# Reading a nanobody interface with XisI

The target is the XisI protein from Gemmata.

Target sequence: MDKLTGYRRAVRHVLDGYASWLARPGSSIRYEVVFDPVLDHFELVRFGWDGGRRVHGVMFHLDIIDGKIWVRYDGTDRPIAEELVRAGVPKGDIVLAEHPPEVRPHTGYGVG

Starting nanobody, numbered sequentially along its chain: EVQLVESGGGLVQAGGSLRLSCVASGITISDSTLAWYRQPPGNERDWVATIFFSNTEYADSVKGRFTVSRDNAKNTLYLQMNSLEPEDTATYYCWDLFEDIWGQGTLVTVSS

Predicted complex (target, then binder):
């Protein structure tokens, strides 16, 4: 088992946890993990109907690039990076990519 | 069958030390992501520490006092707890991310 395999498992575990946390019984809104460990693209997608209003959007977008997890988008107030740390990913291997590159050295996470 | 069995809990006075053990069977822990969680009486289960390869991560409340480690020859995860405080009173659980399994827990009571 190598670190990259462990990172993919950490990503899957964390996204599944968010999907479970966000789901509501009886709701027509679904939360689904899109998990591509071949190209290392991972998402949690929210979609369905809220009454008569269509809902569709990405809640999380993560990529693994050169052994680091890039948080492209975090759509919640519960930071996914903290959950990745708890799942064993060192901060230096997590890139908060919603920040421009010049801000990243000041986040306490990786720079890319 | 995959099992995790915690031991080493007990009653200890504030300022004291304990070492918890988590013996794994049916899996090899050397390549896994392993964590300690604790559940204080009447509260939710809280993250304590995680180990994956050489990476160790700790909750802020235990940094500098607790150390997670493993002995691959004994297939055993450890939690060394020093400078114990009454707030550390909880049932402590080990968890394996790869198999998503929990141990049965071991009770630690810290008296003032």
């Amino acid at each position: 088992m190598d670190k990259l395999t462990g990172y993919r498992r950490a990503v899957r575990h964390v996204l599944d946890g968010y999907a479970s946390w966000l789901a509501r019984p009886g709701s027509s809104i679904r939360y689904e993990v899109v998990f591509d460990p071949v190209l290392d693209h991972f998402e949690l997608v929210r979609f369905g109907w809220d009454g008569g209003r269509r809902v569709h959007g990405v809640m999380f977008h993560l990529d693994i690039i050169d052994g680091k997890i890039w948080v492209r988008y975090d759509g919640t107030d519960r930071p996914i990076a903290e959950e990745l740390v708890r799942a064993g990913v060192p901060k230096g291997d997590i890139v908060l990519a919603e920040h421009p590159p010049e801000v990243r050295p000041h986040t306490g996470y990786g720079v890319g | 069958e995959v099992q995790l069995v915690e031991s080493g809990g007990g009653l200890v006075q504030a300022g004291g030390s304990l070492r918890l053990s988590c013996v794994a069977s049916g899996i090899t822990i050397s390549d896994s992501t392993l964590a300690w969680y604790r559940q204080p009486p009447g509260n939710e289960r809280d993250w304590v520490a995680t180990i994956f390869f050489s990476n160790t991560e700790y909750a802020d409340s235990v940094k500098g006092r607790f150390t997670v480690s493993r002995d691959n020859a004994k297939n055993t995860l450890y939690l060394q707890m020093n400078s114990l405080e009454p707030e550390d009173t909880a049932t402590y659980y080990c968890w394996d991310l790869f198999e998503d399994i929990w141990g049965q827990g071991t009770l630690v009571t810290v008296s003032s």

All structures and binding effects here are model predictions, and experiments might show something different.

## The CDR1 and CDR2 side

What happens if the starting nanobody, our first reference, changes from N to W at position 55 in CDR2?

Prediction: Binding is much weaker. N55 hydrogen-bonds to the backbone of target G88 and rests against target P90, both in a loop. The mutant has no reliable pose, so we can only infer that a bulky indole suits this spot less well than a small amide.

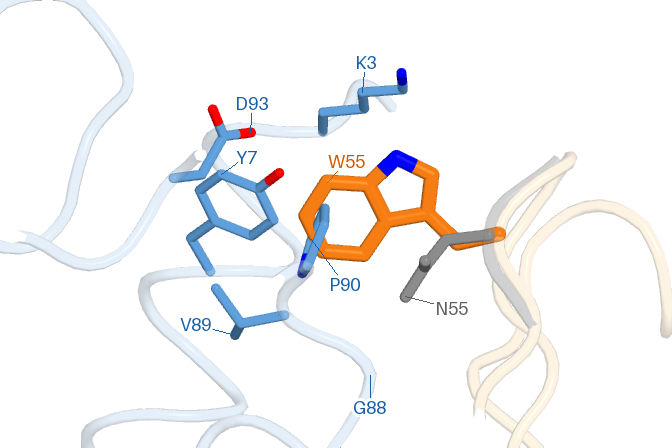
N to W at position 55, overlaid on the reference pose near target G88 and P90, with the old side chain gray, the new one orange and target residues blue. Dashes in these pictures mark polar contacts in a single prediction; the description keeps to bonds found in a majority of the models.

What about D to E at position 31 in CDR1, together with F to L at position 53 in CDR2?

Prediction: Binding is stronger, and this mutant becomes the reference. E31 lies against target M1, as D31 does. L53 keeps the phenylalanine's contact with target K3 but drops the one with D2. A longer acid or a smaller hydrophobe may fit the target's N-terminus better, though neither replacement is tested alone.

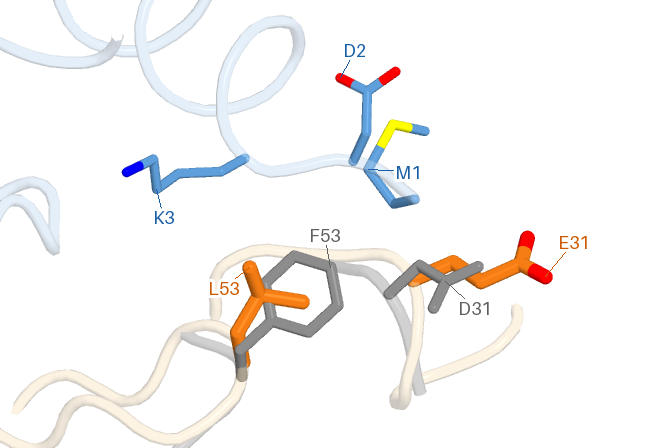
D to E at position 31 and F to L at position 53, beside target M1, D2 and K3.

Does it matter if CDR1 goes from T to S at position 33?

Prediction: It does, giving stronger binding, and S33 is carried forward. T33 only grazes target A87 and G88, whereas S33 hydrogen-bonds to the A87 backbone. Removing the methyl probably lets the hydroxyl approach. Binder T50 gains contact with A87, and binder F52 and E57 with G88, although contacts with target K3, R9 and H13 are lost.

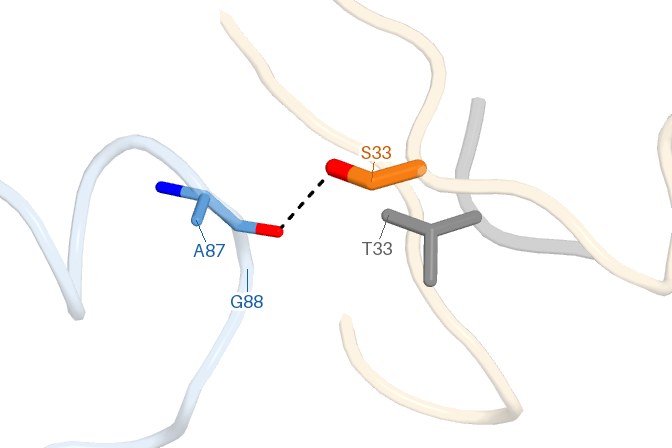
T to S at position 33, beside target A87 and G88.

How does CDR2 respond to F to L at position 52 plus S to D at position 54?

Prediction: The pair makes binding stronger, and both replacements join the reference. F52 touches target G6, Y7, A10 and G88, while L52 keeps only Y7 and G88. Neither residue at 54 has a lasting contact. Elsewhere, binder E31 gains a hydrogen bond to the target's M1 backbone and binder E99 a salt bridge to target R9. At target H13, binder W95 regains contact as F98 loses it. The nanobody may be settling differently, through either replacement.

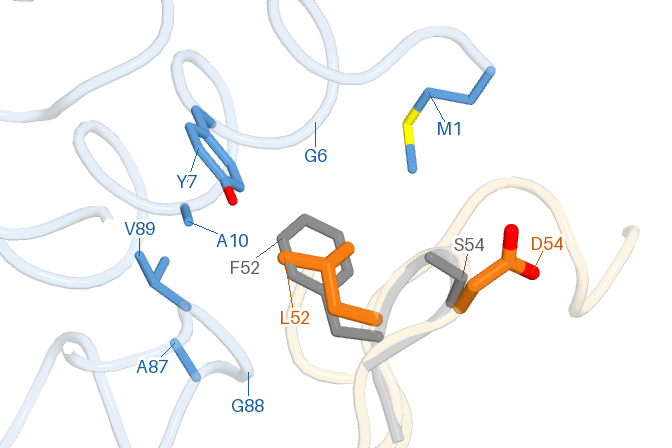
F to L at position 52 and S to D at position 54, with target G6, Y7, A10 and G88.

## CDR3 and the rest of the binding face

Suppose we combine L to K at position 53 with L to P at position 97 in CDR3. What follows?

Prediction: Much weaker binding follows, with no trustworthy pose. In the reference, L53 contacts target M1 and K3, while L97 touches target H13 and A87 and hydrogen-bonds to H13 through its own backbone. Lysine would bring a positive charge near K3, and proline lacks a backbone NH and restricts the loop. Either could be responsible.

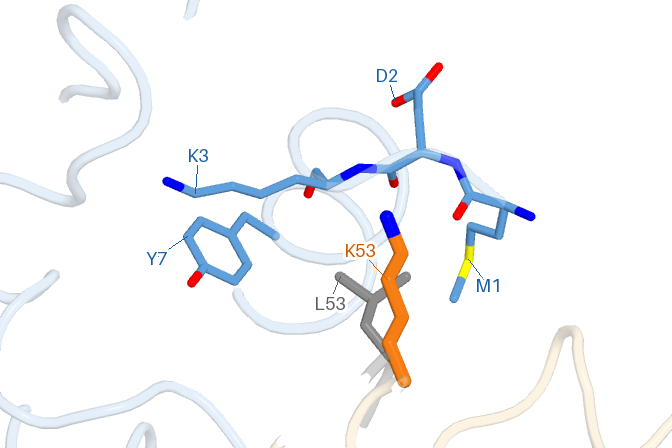
L to K at position 53, overlaid on the reference pose near target M1 and K3.

What do L to F at position 97 and F to N at position 98 do within CDR3?

Prediction: They leave binding much weaker. F97 still touches target H13 and A87, but the backbone hydrogen bond is gone. F98 covers target M1, R9 and A10, whereas N98 reaches only R9. The binder's S33 hydrogen bond and E99 salt bridge also disappear. A small amide is plausibly a poor substitute for the ring's nonpolar surface.

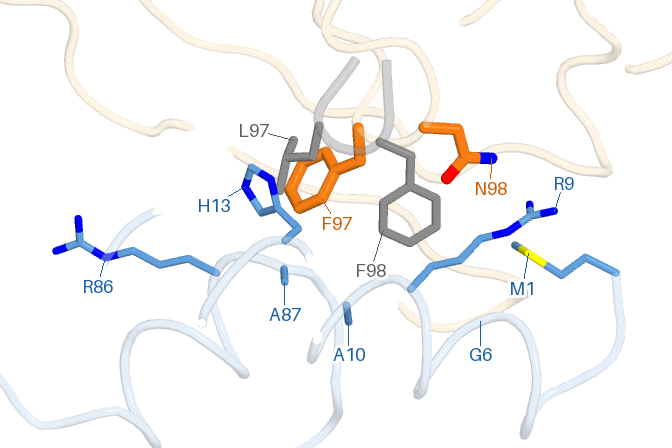
L to F at position 97 and F to N at position 98, near target R9, A10, H13 and A87.

Where does T to E at position 50, with E to W at position 57, take us?

Prediction: Binding is much weaker, and the mutant cannot be placed with confidence. In the reference, T50 hydrogen-bonds to the backbone of target R86 and touches R86, A87 and G88, while E57 lies against target V85 and G88. Both CDR2 replacements add bulk at the end of a target helix, where room may be scarce.

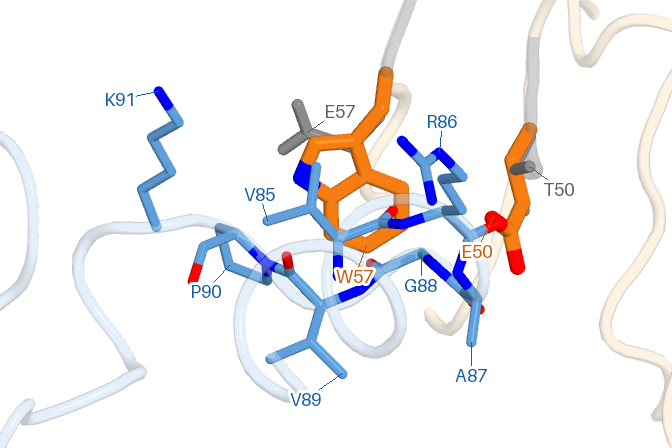
T to E at position 50 and E to W at position 57, overlaid on the reference pose near target V85 to G88.

And E to V at position 31, paired with L to N at position 53?

Prediction: This mutant's binding is weaker. V31 still touches target M1, but has no polar side chain to keep the hydrogen bond to its backbone. N53 retains M1 and loses target K3. Each replacement gives up something at the N-terminus, so both may contribute.

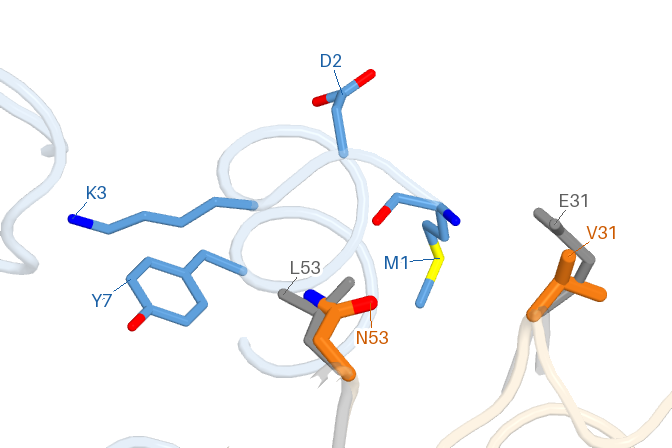
E to V at position 31 and L to N at position 53, beside target M1 and K3.

What comes of E to W at position 57 alongside F to Y at position 98?

Prediction: The result is much weaker binding and an uncertain pose. In the reference, E57 meets target V85 and G88, and F98 meets target M1, R9 and A10. Tyrosine adds only a hydroxyl, but we cannot judge it separately, since W57 appears in both this and an earlier mutant that lacks a clear pose.

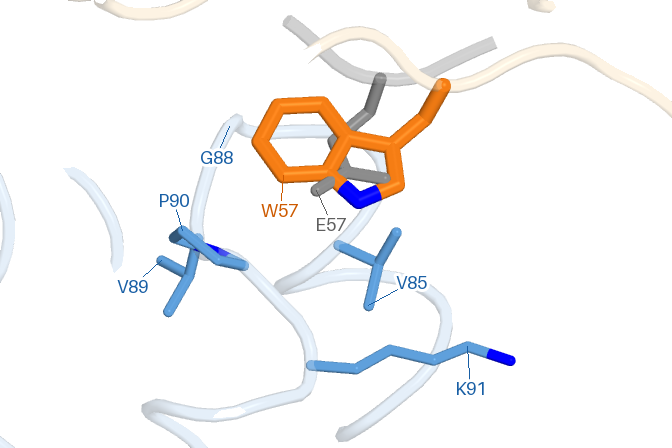
E to W at position 57, near target V85, G88 and P90.

How do L to Y at position 52 and L to D at position 97 fare?

Prediction: Binding comes out much weaker. Y52 hydrogen-bonds to the backbone of target G6 and touches G6 and G88, but leaves Y7. D97 keeps the backbone bond to target H13 and adds another hydrogen bond there, while losing A87. Binder E31 loses its bond to target M1. The new hydrogen bonds may not repay the cost of stripping water from polar groups.

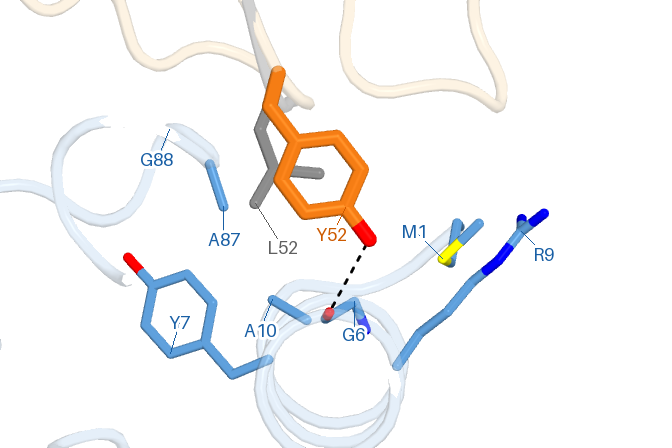
L to Y at position 52, near target G6, Y7 and G88.

What is the effect of L to R at position 53 with L to Y at position 97?

Prediction: Again, binding is much weaker. R53 trades leucine's packing on target M1 for a hydrogen bond to its backbone, and touches D2 and K3. Y97 keeps target H13 and A87 but, like F97, lacks the backbone bond. Binder W95 also leaves H13. A ring at 97 may displace CDR3, though arginine's share of the effect is unknown.

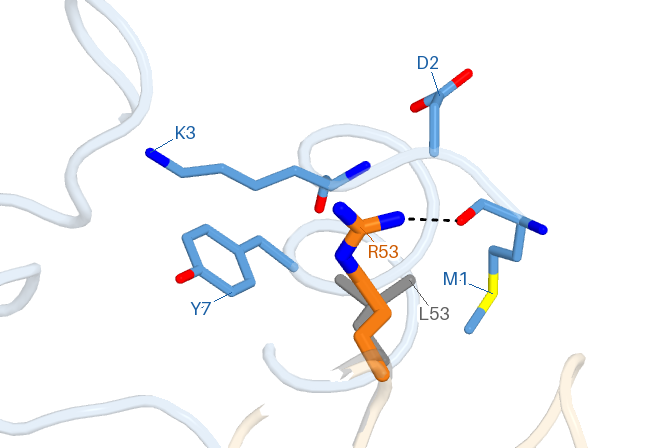
L to R at position 53, beside target M1, D2 and K3.

## CDR2 and CDR1 at the target's loops

How does T to S at position 50 combine with N to F at position 55?

Prediction: Together they give weaker binding. S50 keeps the hydrogen bond to the target's R86 backbone but loses threonine's packing on R86, A87 and G88. F55 touches target K3, Y7 and P90, yet cannot replace asparagine's bond to G88. Binder E57 gains a bond to the target's K91 backbone, while L97 loses its bond to H13. The added contacts apparently do not make up for the losses.

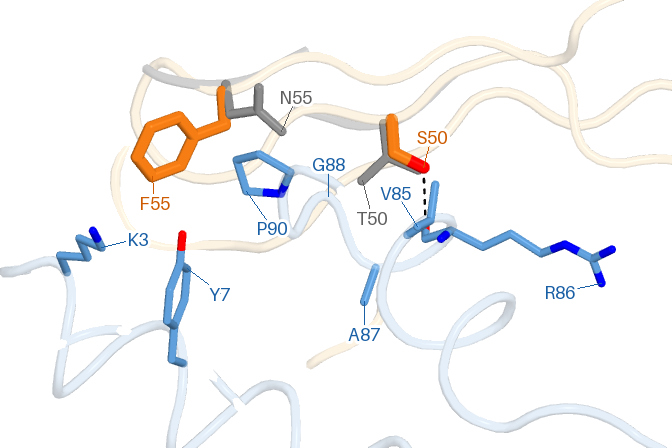
T to S at position 50 and N to F at position 55, near target Y7, R86, G88 and P90.

What should we expect from S to D at position 33 and F to L at position 98?

Prediction: We get much weaker binding, without a dependable pose. Aspartate normally cannot donate a hydrogen bond, so it may not reproduce serine's link to the target's A87 backbone. Leucine offers less surface than F98 for target M1, R9 and A10. The two effects cannot be separated.

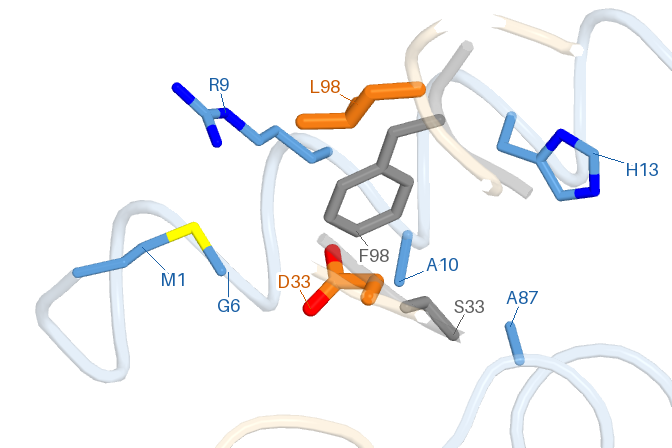
S to D at position 33 and F to L at position 98, near target M1, R9, A10 and A87.

What if E to D at position 31 accompanies E to Y at position 57?

Prediction: Binding becomes much weaker. D31 leaves target M1 and instead hydrogen-bonds to target R9 through its own backbone. Y57 keeps target V85 but loses G88, and nearby binder N55 loses its bond to G88. The shorter acid may reach M1 less well, or the ring may disturb CDR2.

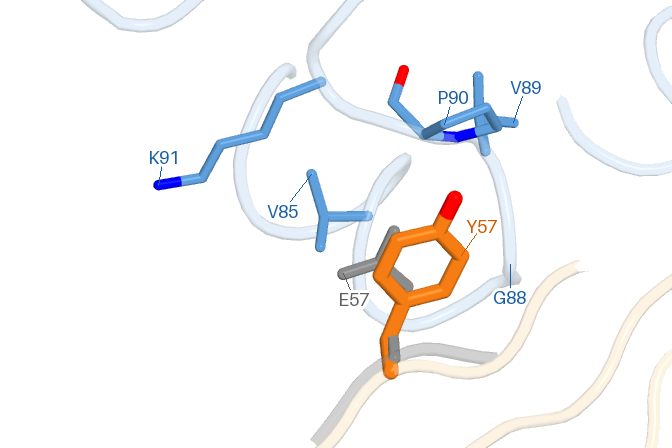
E to Y at position 57, near target V85, G88 and P90.

What happens when L to N at position 53 meets N to F at position 55?

Prediction: Binding is much weaker, and no convincing pose emerges. Each replacement has appeared in a mutant with a milder predicted loss, where N53 gives up target K3 and F55 gives up the bond to target G88. Losing both could unseat CDR2, but that remains an inference.

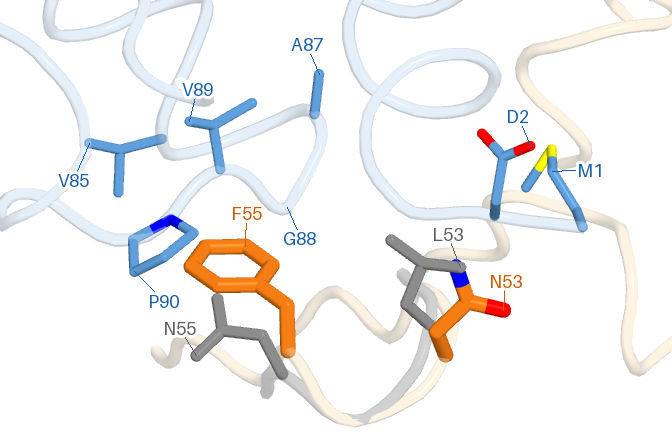
L to N at position 53 and N to F at position 55, overlaid on the reference pose near target M1, G88 and P90.

## Around the target's N-terminal helix

What does F to E at position 98 do by itself?

Prediction: This single replacement makes binding much weaker. E98 touches target R9 and forms a salt bridge with it, but abandons M1 and A10. Binder E31 and S33 lose their hydrogen bonds, although framework W47 gains one to the target's R86 backbone. The ring's broad nonpolar surface seems to be worth more here than a matching charge.

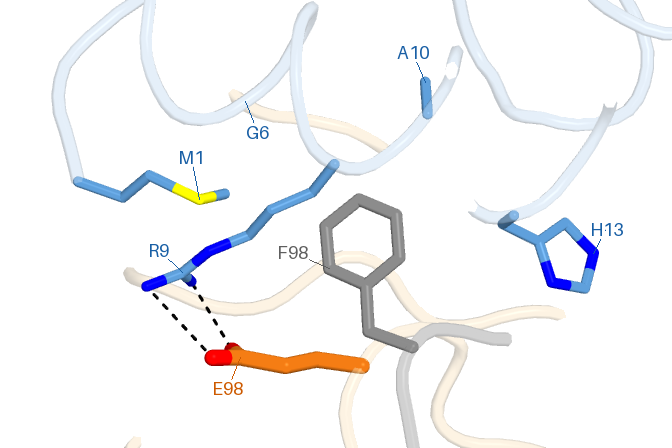
F to E at position 98, beside target M1, R9 and A10.

How about S to E at position 30 in CDR1, with F to N at position 98?

Prediction: Here too, binding is much weaker. S30 only brushes target M1, and E30 makes no persistent contact. N98 again holds only target R9, and the binder's E31 hydrogen bond and E99 salt bridge vanish. The missing ring is the likelier cause, in keeping with the other replacements at 98.

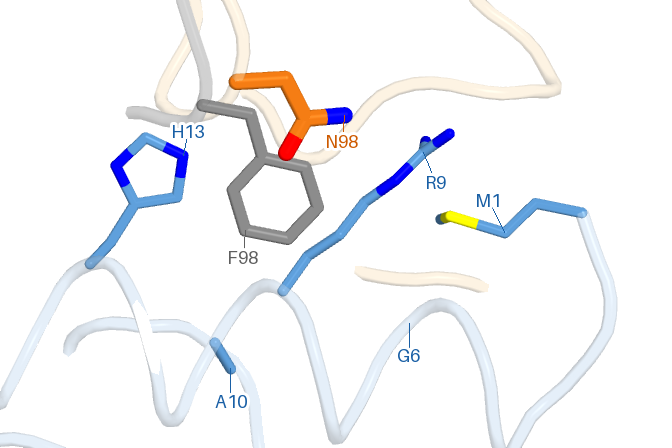
F to N at position 98, beside target M1, R9 and A10.

What results from E to G at position 31 and N to G at position 55?

Prediction: Much weaker binding results, and the pose is unresolved. Glycine removes the side chains that, in the reference, hydrogen-bond to the backbones of target M1 and G88, and it may loosen both CDRs. Since large residues and glycine at 55 all accompany predicted losses, avoiding bulk is probably not enough there.

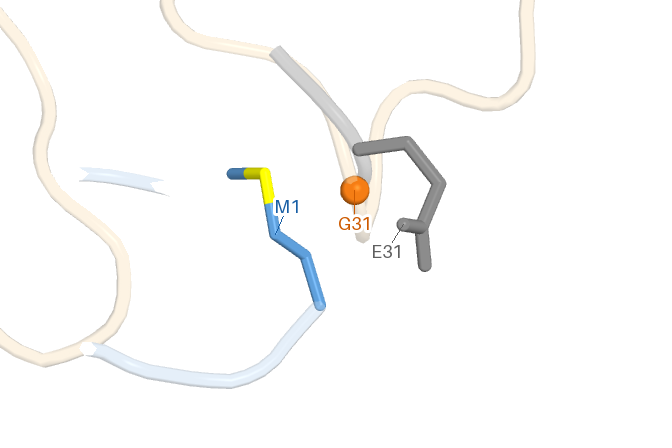
E to G at position 31, overlaid on the reference pose beside target M1.

## What XisI asks of a binder

The best design carries D to E at position 31, T to S at 33, F to L at 52 and 53, and S to D at 54. Its predicted binding is much stronger than that of the starting nanobody, and its interface is modelled with confidence.

Final sequence: EVQLVESGGGLVQAGGSLRLSCVASGITISESSLAWYRQPPGNERDWVATILLDNTEYADSVKGRFTVSRDNAKNTLYLQMNSLEPEDTATYYCWDLFEDIWGQGTLVTVSS

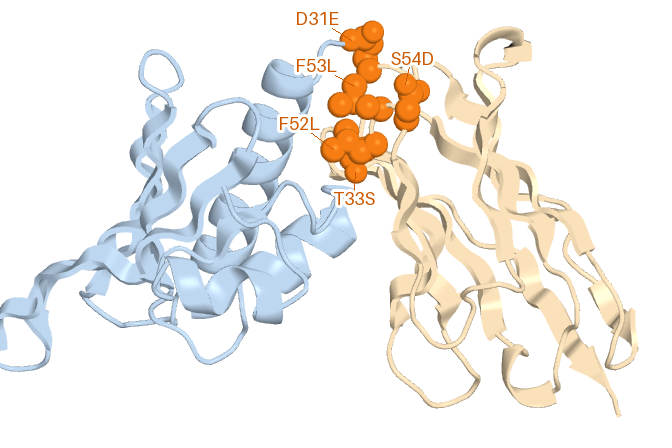
The whole final complex, with the target pale blue, the binder pale orange and the side chains that differ from the start as orange spheres.

Along the target's R86 to G88 stretch, the predictions favor compact polar side chains that hydrogen-bond to the backbone: binder T50 to R86, S33 to A87 and N55 to G88. Binder W47 and E57 flank them, against target R86 and V85.

Along the N-terminal helix, they favor fitted nonpolar groups. Binder F98 spans target M1, R9 and A10, while L97 and W95 meet H13, L52 meets Y7, and L53 meets M1 and K3. Two binder acids complete this face, E31 bonding to the M1 backbone and E99 pairing with R9.

The predictions argue against aromatic rings at binder positions 55, 57 and 97, against polar or charged substitutes for the leucines, and against giving up F98, even for a salt bridge. The firmest evidence concerns S33, N55 and F98, where single replacements isolate the effect, while the other preferences rest on paired replacements or on contacts alone.